Designing a nanobody against a Streptomyces barstar family protein

The surface this nanobody covers on its target, a barstar family protein from Streptomyces, takes in a proline-rich loop near the N-terminus, neighbouring strands, and helices bearing both hydrophobic and charged side chains.

Target sequence: MKCDWWTDLPPWVHGVSKSKAIEVIERSPSSIVIFRLQGSGMRDTHDLFLEFKRKMSFPGYFGHNWPALEDCLFDMTWLPSPGGYLLLIDDWSLVLSESKDEIPVLLRILEDAGSSWSQYPEAGVPFNTLLVREDEEGDV

Starting nanobody: QVQLQESGGGLVQPGGSLRLSCAASGSISSFLLMGWYRQPPGKQREWVATIDSSGSTNYADSVKGRFAISRDNAKNTVYLQMNDLKPEDTAVYYCNALTFWSDSWGQGTQVTVSS

A model of the two together, with the target as the first chain:
Amino acid sequence: MKCDWWTDLPPWVHGVSKSKAIEVIERSPSSIVIFRLQGSGMRDTHDLFLEFKRKMSFPGYFGHNWPALEDCLFDMTWLPSPGGYLLLIDDWSLVLSESKDEIPVLLRILEDAGSSWSQYPEAGVPFNTLLVREDEEGDV
Amino acid sequence: QVQLQESGGGLVQPGGSLRLSCAASGSISSFLLMGWYRQPPGKQREWVATIDSSGSTNYADSVKGRFAISRDNAKNTVYLQMNDLKPEDTAVYYCNALTFWSDSWGQGTQVTVSS
């Protein structure tokens, strides 16, 4: 089964409820590598870079800044070359809660990563990000 | 859940202009990212332009310099001004919004550029 969260078609950053994220994970093709980042550990840019580095196994040359994050997300050669990537950011409401003016930078980098991978030589590679929030009344 | 409705499509000659509108059912001031996408006949959906919560814009190379995205928070509307239209711009144009809860699509508006 194919849907926007596993394809190389834009947009590549999506907002979902927690219950929807569980469904997406359960239905994910085995060829898609899934990473889970905890928004509760990414309240400012310093902690965000540490969480990305830890959860996505960034190499030691990662410079802990926005350009370095973008470079690593565009590269990813230290990881297996699967049929695609799916990045889940849990507790999205907490992400950069102490540095909210940086949220547009993060979103641009995540969309640009999706765009870059969709143009990967020979065939596009899906790179999608789910911004996961707690369910609210009516989300079911 | 936010509902989006596109309007402003139509038939136009090459070199002409159109302005598309995307009206949202709620306040767009809290939207994280809004954008325009298009699906040409027989082709896959492609990105056209985005505008983020800070007002910063980004464009696909094929439309840079010809298209301009903007937003009017008071009217809860995002616009796509399309100038110097070419036959390859023919497509159904869709509005998408990334909100705090979900992303939402409009139903699309047809743009046809034909001599």

All structures and effects on binding here come from computation, not experiment. Residues are numbered sequentially along each chain, without an antibody scheme, and belong to the nanobody unless marked as the target's.

At the start, framework residues Y37, Q44, R45, W47 and W105 cover the target's L9 to P11 loop. CDR3 lies against the strands and reaches target W92, while CDR1 and CDR2 meet the helices.

S56 in CDR2 only grazes target R108. What does S56P do?

Result: The edit is predicted to be very harmful, and the variant has no reliable modelled pose. Proline may force an unsuitable bend on the loop.

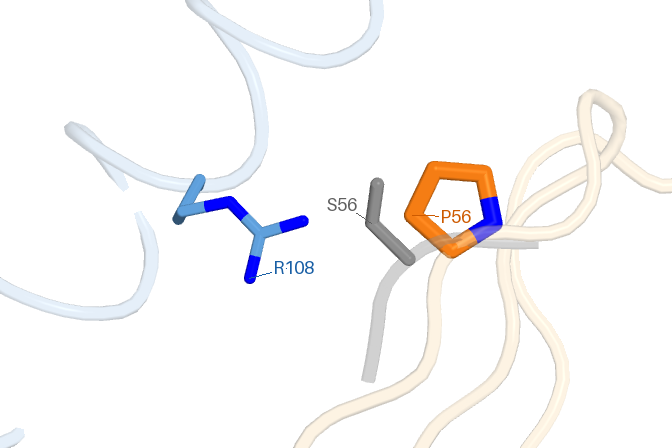
S56P beside target R108, with the old side chain gray, the new one orange and the target's residues blue. Only one of the repeated predictions is pictured each time, with dashes for its possible hydrogen bonds; a bond that most other predictions lack is treated as absent in the text.

D52 in CDR2 rests against target P104. What if D52E lengthens this acidic side chain by one carbon?

Result: This is predicted to be strongly harmful, with no clear placement on the target. The longer reach may push the charge somewhere it fits poorly.

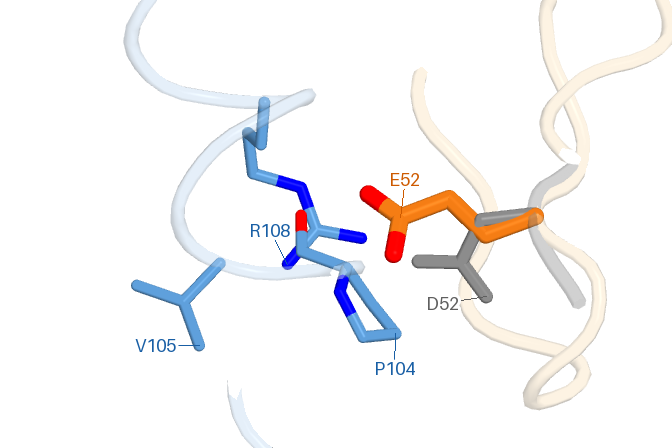
D52E, overlaid on the earlier design's pose, with target P104, V105 and R108.

L33 in CDR1 lies against target E111. How does trimming it with L33A turn out?

Result: The prediction is very harmful, and the binding pose becomes uncertain. Alanine probably leaves a gap where leucine supports the interface or the loop.

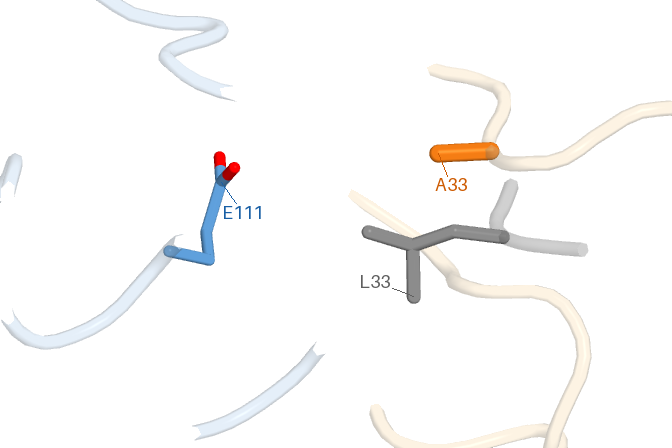
L33A next to target E111.

L32 in CDR1 touches target W92. D103 in CDR3 presses against and hydrogen-bonds to target H14, and its backbone pairs with that of target G15. What comes of L32Y+D103N?

Result: The pair is predicted to be highly harmful, leaving no dependable complex. Tyrosine's bulk or the lost charge could be responsible, but the two effects cannot be separated.

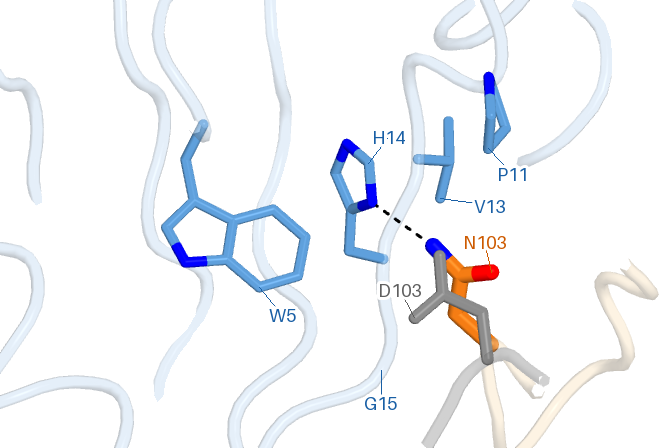
D103N among target W5, P11, V13, H14 and G15.

F100 in CDR3 sits against target W92, S93 and R133. What happens when F100W enlarges the ring?

Result: The edit is predicted to be helpful and is carried forward in the best design so far. W100 keeps target W92 and S93 and trades target R133 for I103. Nearby, W101 gains a backbone hydrogen bond to target R133, while L98 loses target V13. The broader indole probably covers this largely hydrophobic patch more fully.

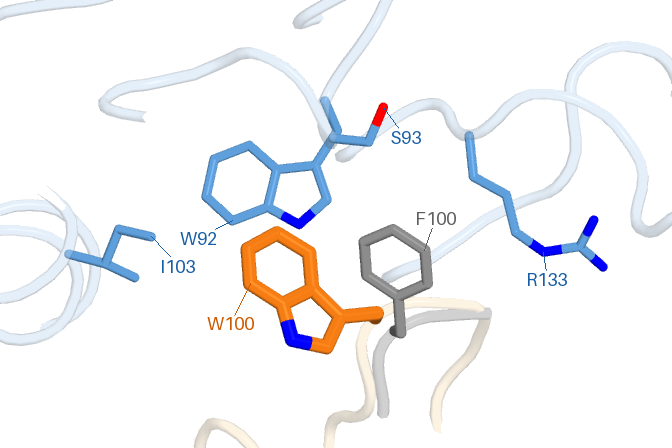
F100W with target W92, S93, I103 and R133.

S54 in CDR2 makes no lasting contact with the target. What does a large ring do there, in S54W?

Result: It is predicted to be very harmful, and no pose stands out. Tryptophan may be too bulky for this turn.

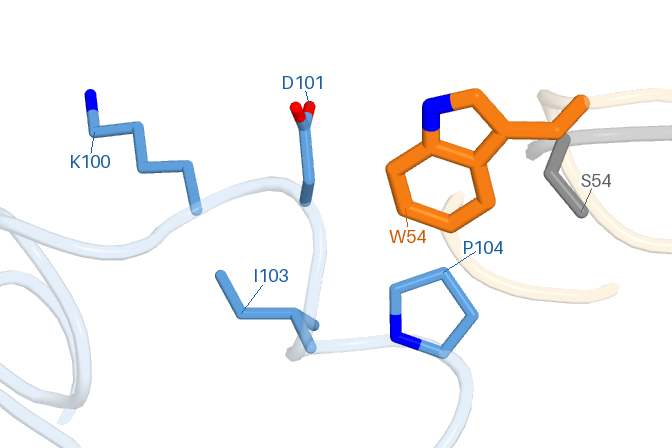
S54W, overlaid on the earlier pose, with target K100, D101, I103 and P104.

L32 now touches target W92 and L107, while L33 just brushes target E111. How does the more polar L32E+L33H fare?

Result: The variant is predicted to be severely harmful and cannot be placed reliably. A charge against hydrophobic target residues is a plausible cost, though histidine may contribute too.

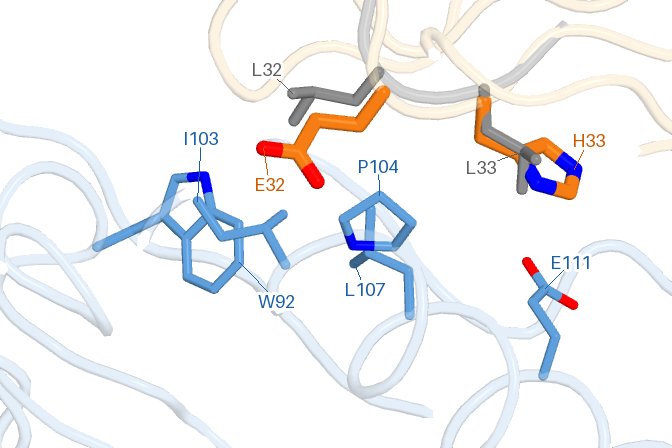
L32E+L33H, overlaid on the earlier pose, with target W92, I103, P104, L107 and E111.

In CDR2, D52 now only skims target P104, and T57 has marginal contact with target R108. What follows from D52I+T57S?

Result: Together they are predicted to be very harmful, without a settled pose. Branched isoleucine may fit badly, or the loop may need threonine's methyl group. The faint original contacts do not explain it.

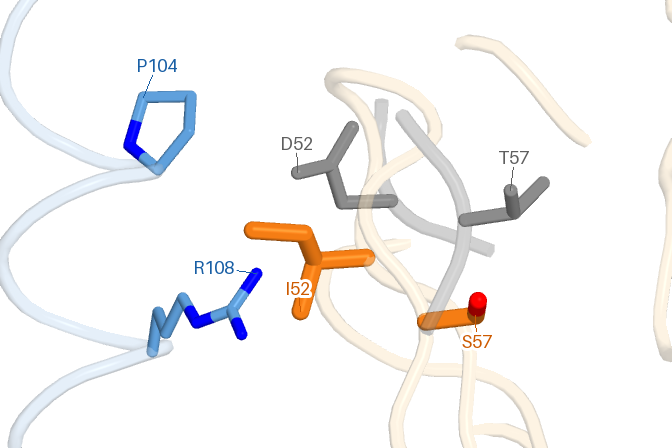
D52I+T57S near target P104 and R108.

D103 lies against target H14 in the best design so far. What if D103L makes it nonpolar?

Result: The change is predicted to be strongly harmful, and no convincing complex forms in the model. Leucine's side chain cannot hydrogen-bond, which may matter beside this target strand.

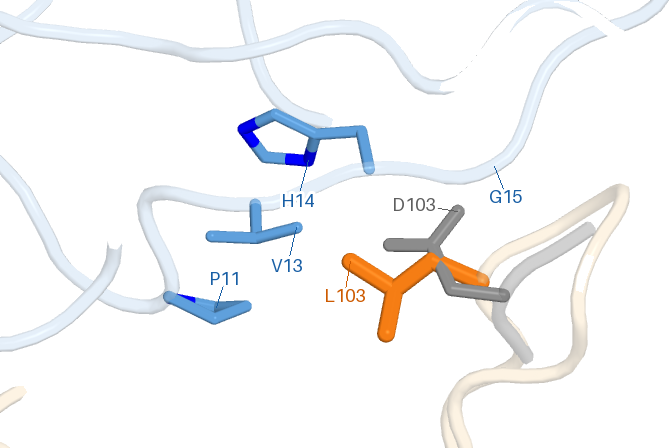
D103L, overlaid on the earlier pose, with target P11, V13, H14 and G15.

D52 hardly reaches target P104, and S102 in CDR3 hardly reaches target G15. What is the effect of D52F+S102G?

Result: The pair is predicted to be very helpful, and both edits join F100W in the best design so far. F52 lies against target L107 and R108, while G102 still only grazes target G15. T50 now touches and hydrogen-bonds to target E111, and W47 reaches target W12, although L98 loses target L107 and W100 loses target I103. The ring probably suits the leucine and the arginine's hydrocarbon stem, but glycine may also help by relaxing CDR3.

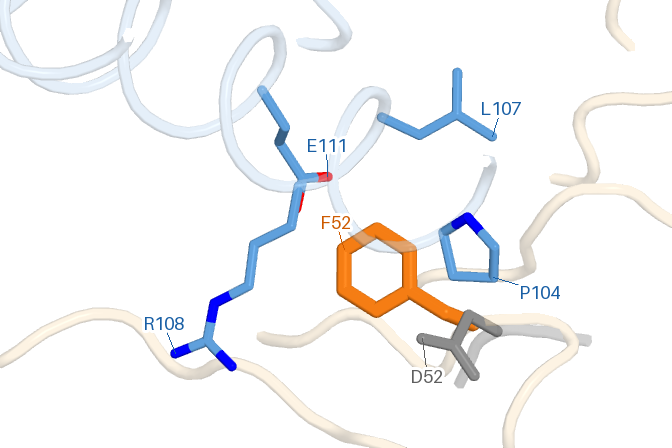
D52F with target P104, L107, R108 and E111.

T50 hydrogen-bonds to target E111, and N58, also in CDR2, to target R108 and D112. Where does T50I+N58P lead?

Result: These edits are predicted to be highly harmful. I50 has no stable contact, and P58 touches target R108 without hydrogen bonding. T57 also loses its backbone bond to target R108, though L98 regains target L107. Dismantling the polar network along this charged helix is the likely cost.

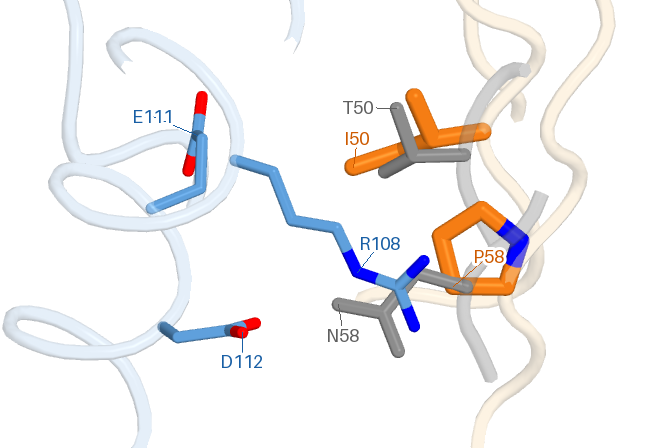
T50I+N58P with target R108, E111 and D112.

T57 bonds through its backbone to target R108, next to N58's bonds with target R108 and D112. What about T57L+N58P?

Result: This combination is predicted to be very harmful. Neither new residue holds a target contact, T50 loses target E111, and W47 loses target W12. Proline is a suspect in both variants, but it is never tried alone.

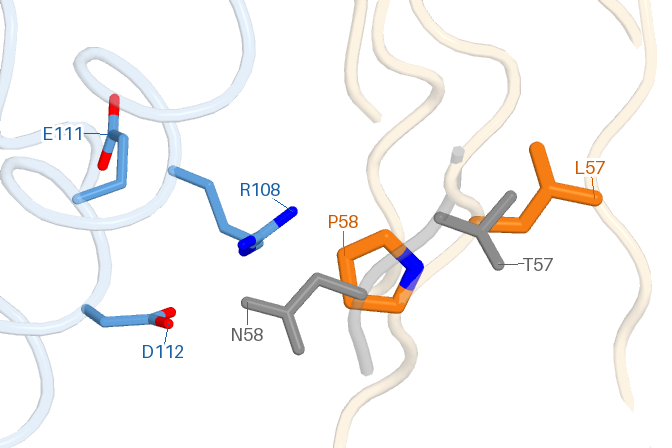
T57L+N58P with target R108, E111 and D112.

L98 in CDR3 leans on target H14. How does an aromatic side chain fare there, in L98Y?

Result: Tyrosine is predicted to be severely harmful, leaving the pose unresolved. The space may be too tight for a rigid ring with a hydroxyl.

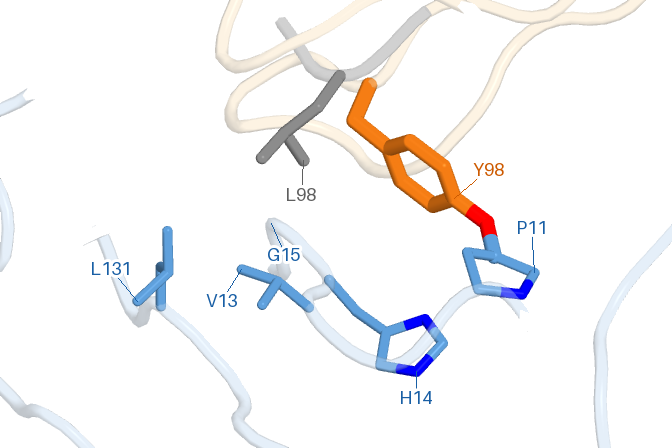
L98Y among target P11, V13, H14, G15 and L131.

F52 covers target L107 and R108. What happens with F52I, which is still hydrophobic but branched?

Result: The swap is predicted to be strongly harmful. I52 touches target P104 instead, and T50 loses its hold on target E111. L33 gains contact with target E111 and S56 a backbone bond to target R108, apparently without compensating. This suggests that the ring's shape and reach matter beyond hydrophobicity, in keeping with D52I+T57S.

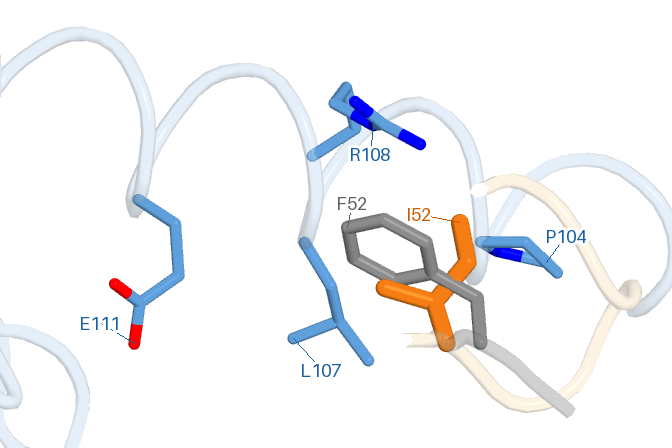
F52I with target P104, L107, R108 and E111.

D103 currently hydrogen-bonds to target H14. What does the longer, neutral side chain of D103Q do?

Result: It is predicted to be helpful, and the edit is kept. Q103 hydrogen-bonds to the backbone of target V13 and G15. W100 regains target I103, while L98 loses target H14. Glutamine can both donate and accept hydrogen bonds, which probably suits an exposed strand. Leucine cannot, and the shorter asparagine, tried only with L32Y, may not reach.

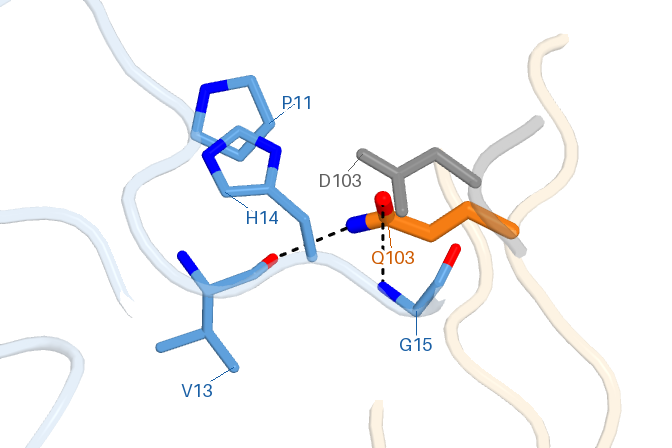
D103Q with target P11, V13, H14 and G15.

The best design overall is D52F+F100W+S102G+Q103 in place of D103. Relative to the start, these edits are predicted to be very helpful, and the interface is modelled with confidence.

Final nanobody: QVQLQESGGGLVQPGGSLRLSCAASGSISSFLLMGWYRQPPGKQREWVATIFSSGSTNYADSVKGRFAISRDNAKNTVYLQMNDLKPEDTAVYYCNALTWWGQSWGQGTQVTVSS

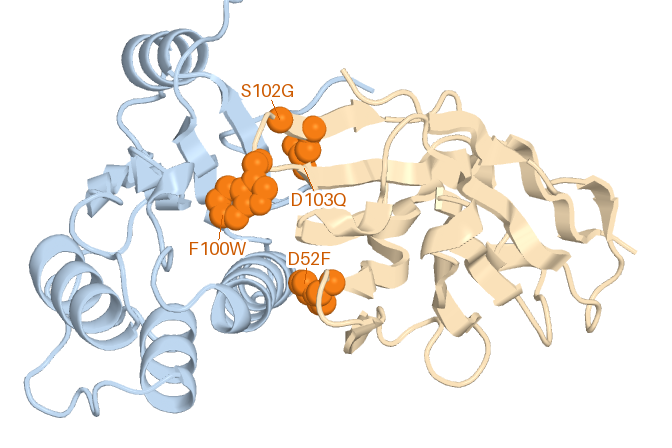
The whole final complex, with the target pale blue, the nanobody pale orange and the side chains that differ from the start as orange spheres.

For this target, the predictions favor aromatic side chains against the helices: tryptophan at 100 for target W92, S93 and I103, and phenylalanine at 52 for target L107 and R108. They favor small polar residues, T50 and N58, facing target E111, R108 and D112, and glutamine at 103 against the backbone of target V13 and G15. Leucines remain at 32 and 33, touching target W92 and L107, and at 98. G102 is retained, though its own contribution is unknown. The framework residues covering the target's proline-rich loop also carry the interface, but no alternatives are tested there.

The predictions argue against proline in CDR2, bulky rings at 54 or 98, alanine at 33, glutamate or isoleucine at 52, and leucine at 103. They also disfavor making both CDR1 leucines polar, or exchanging CDR2's hydrogen-bonding residues for nonpolar ones.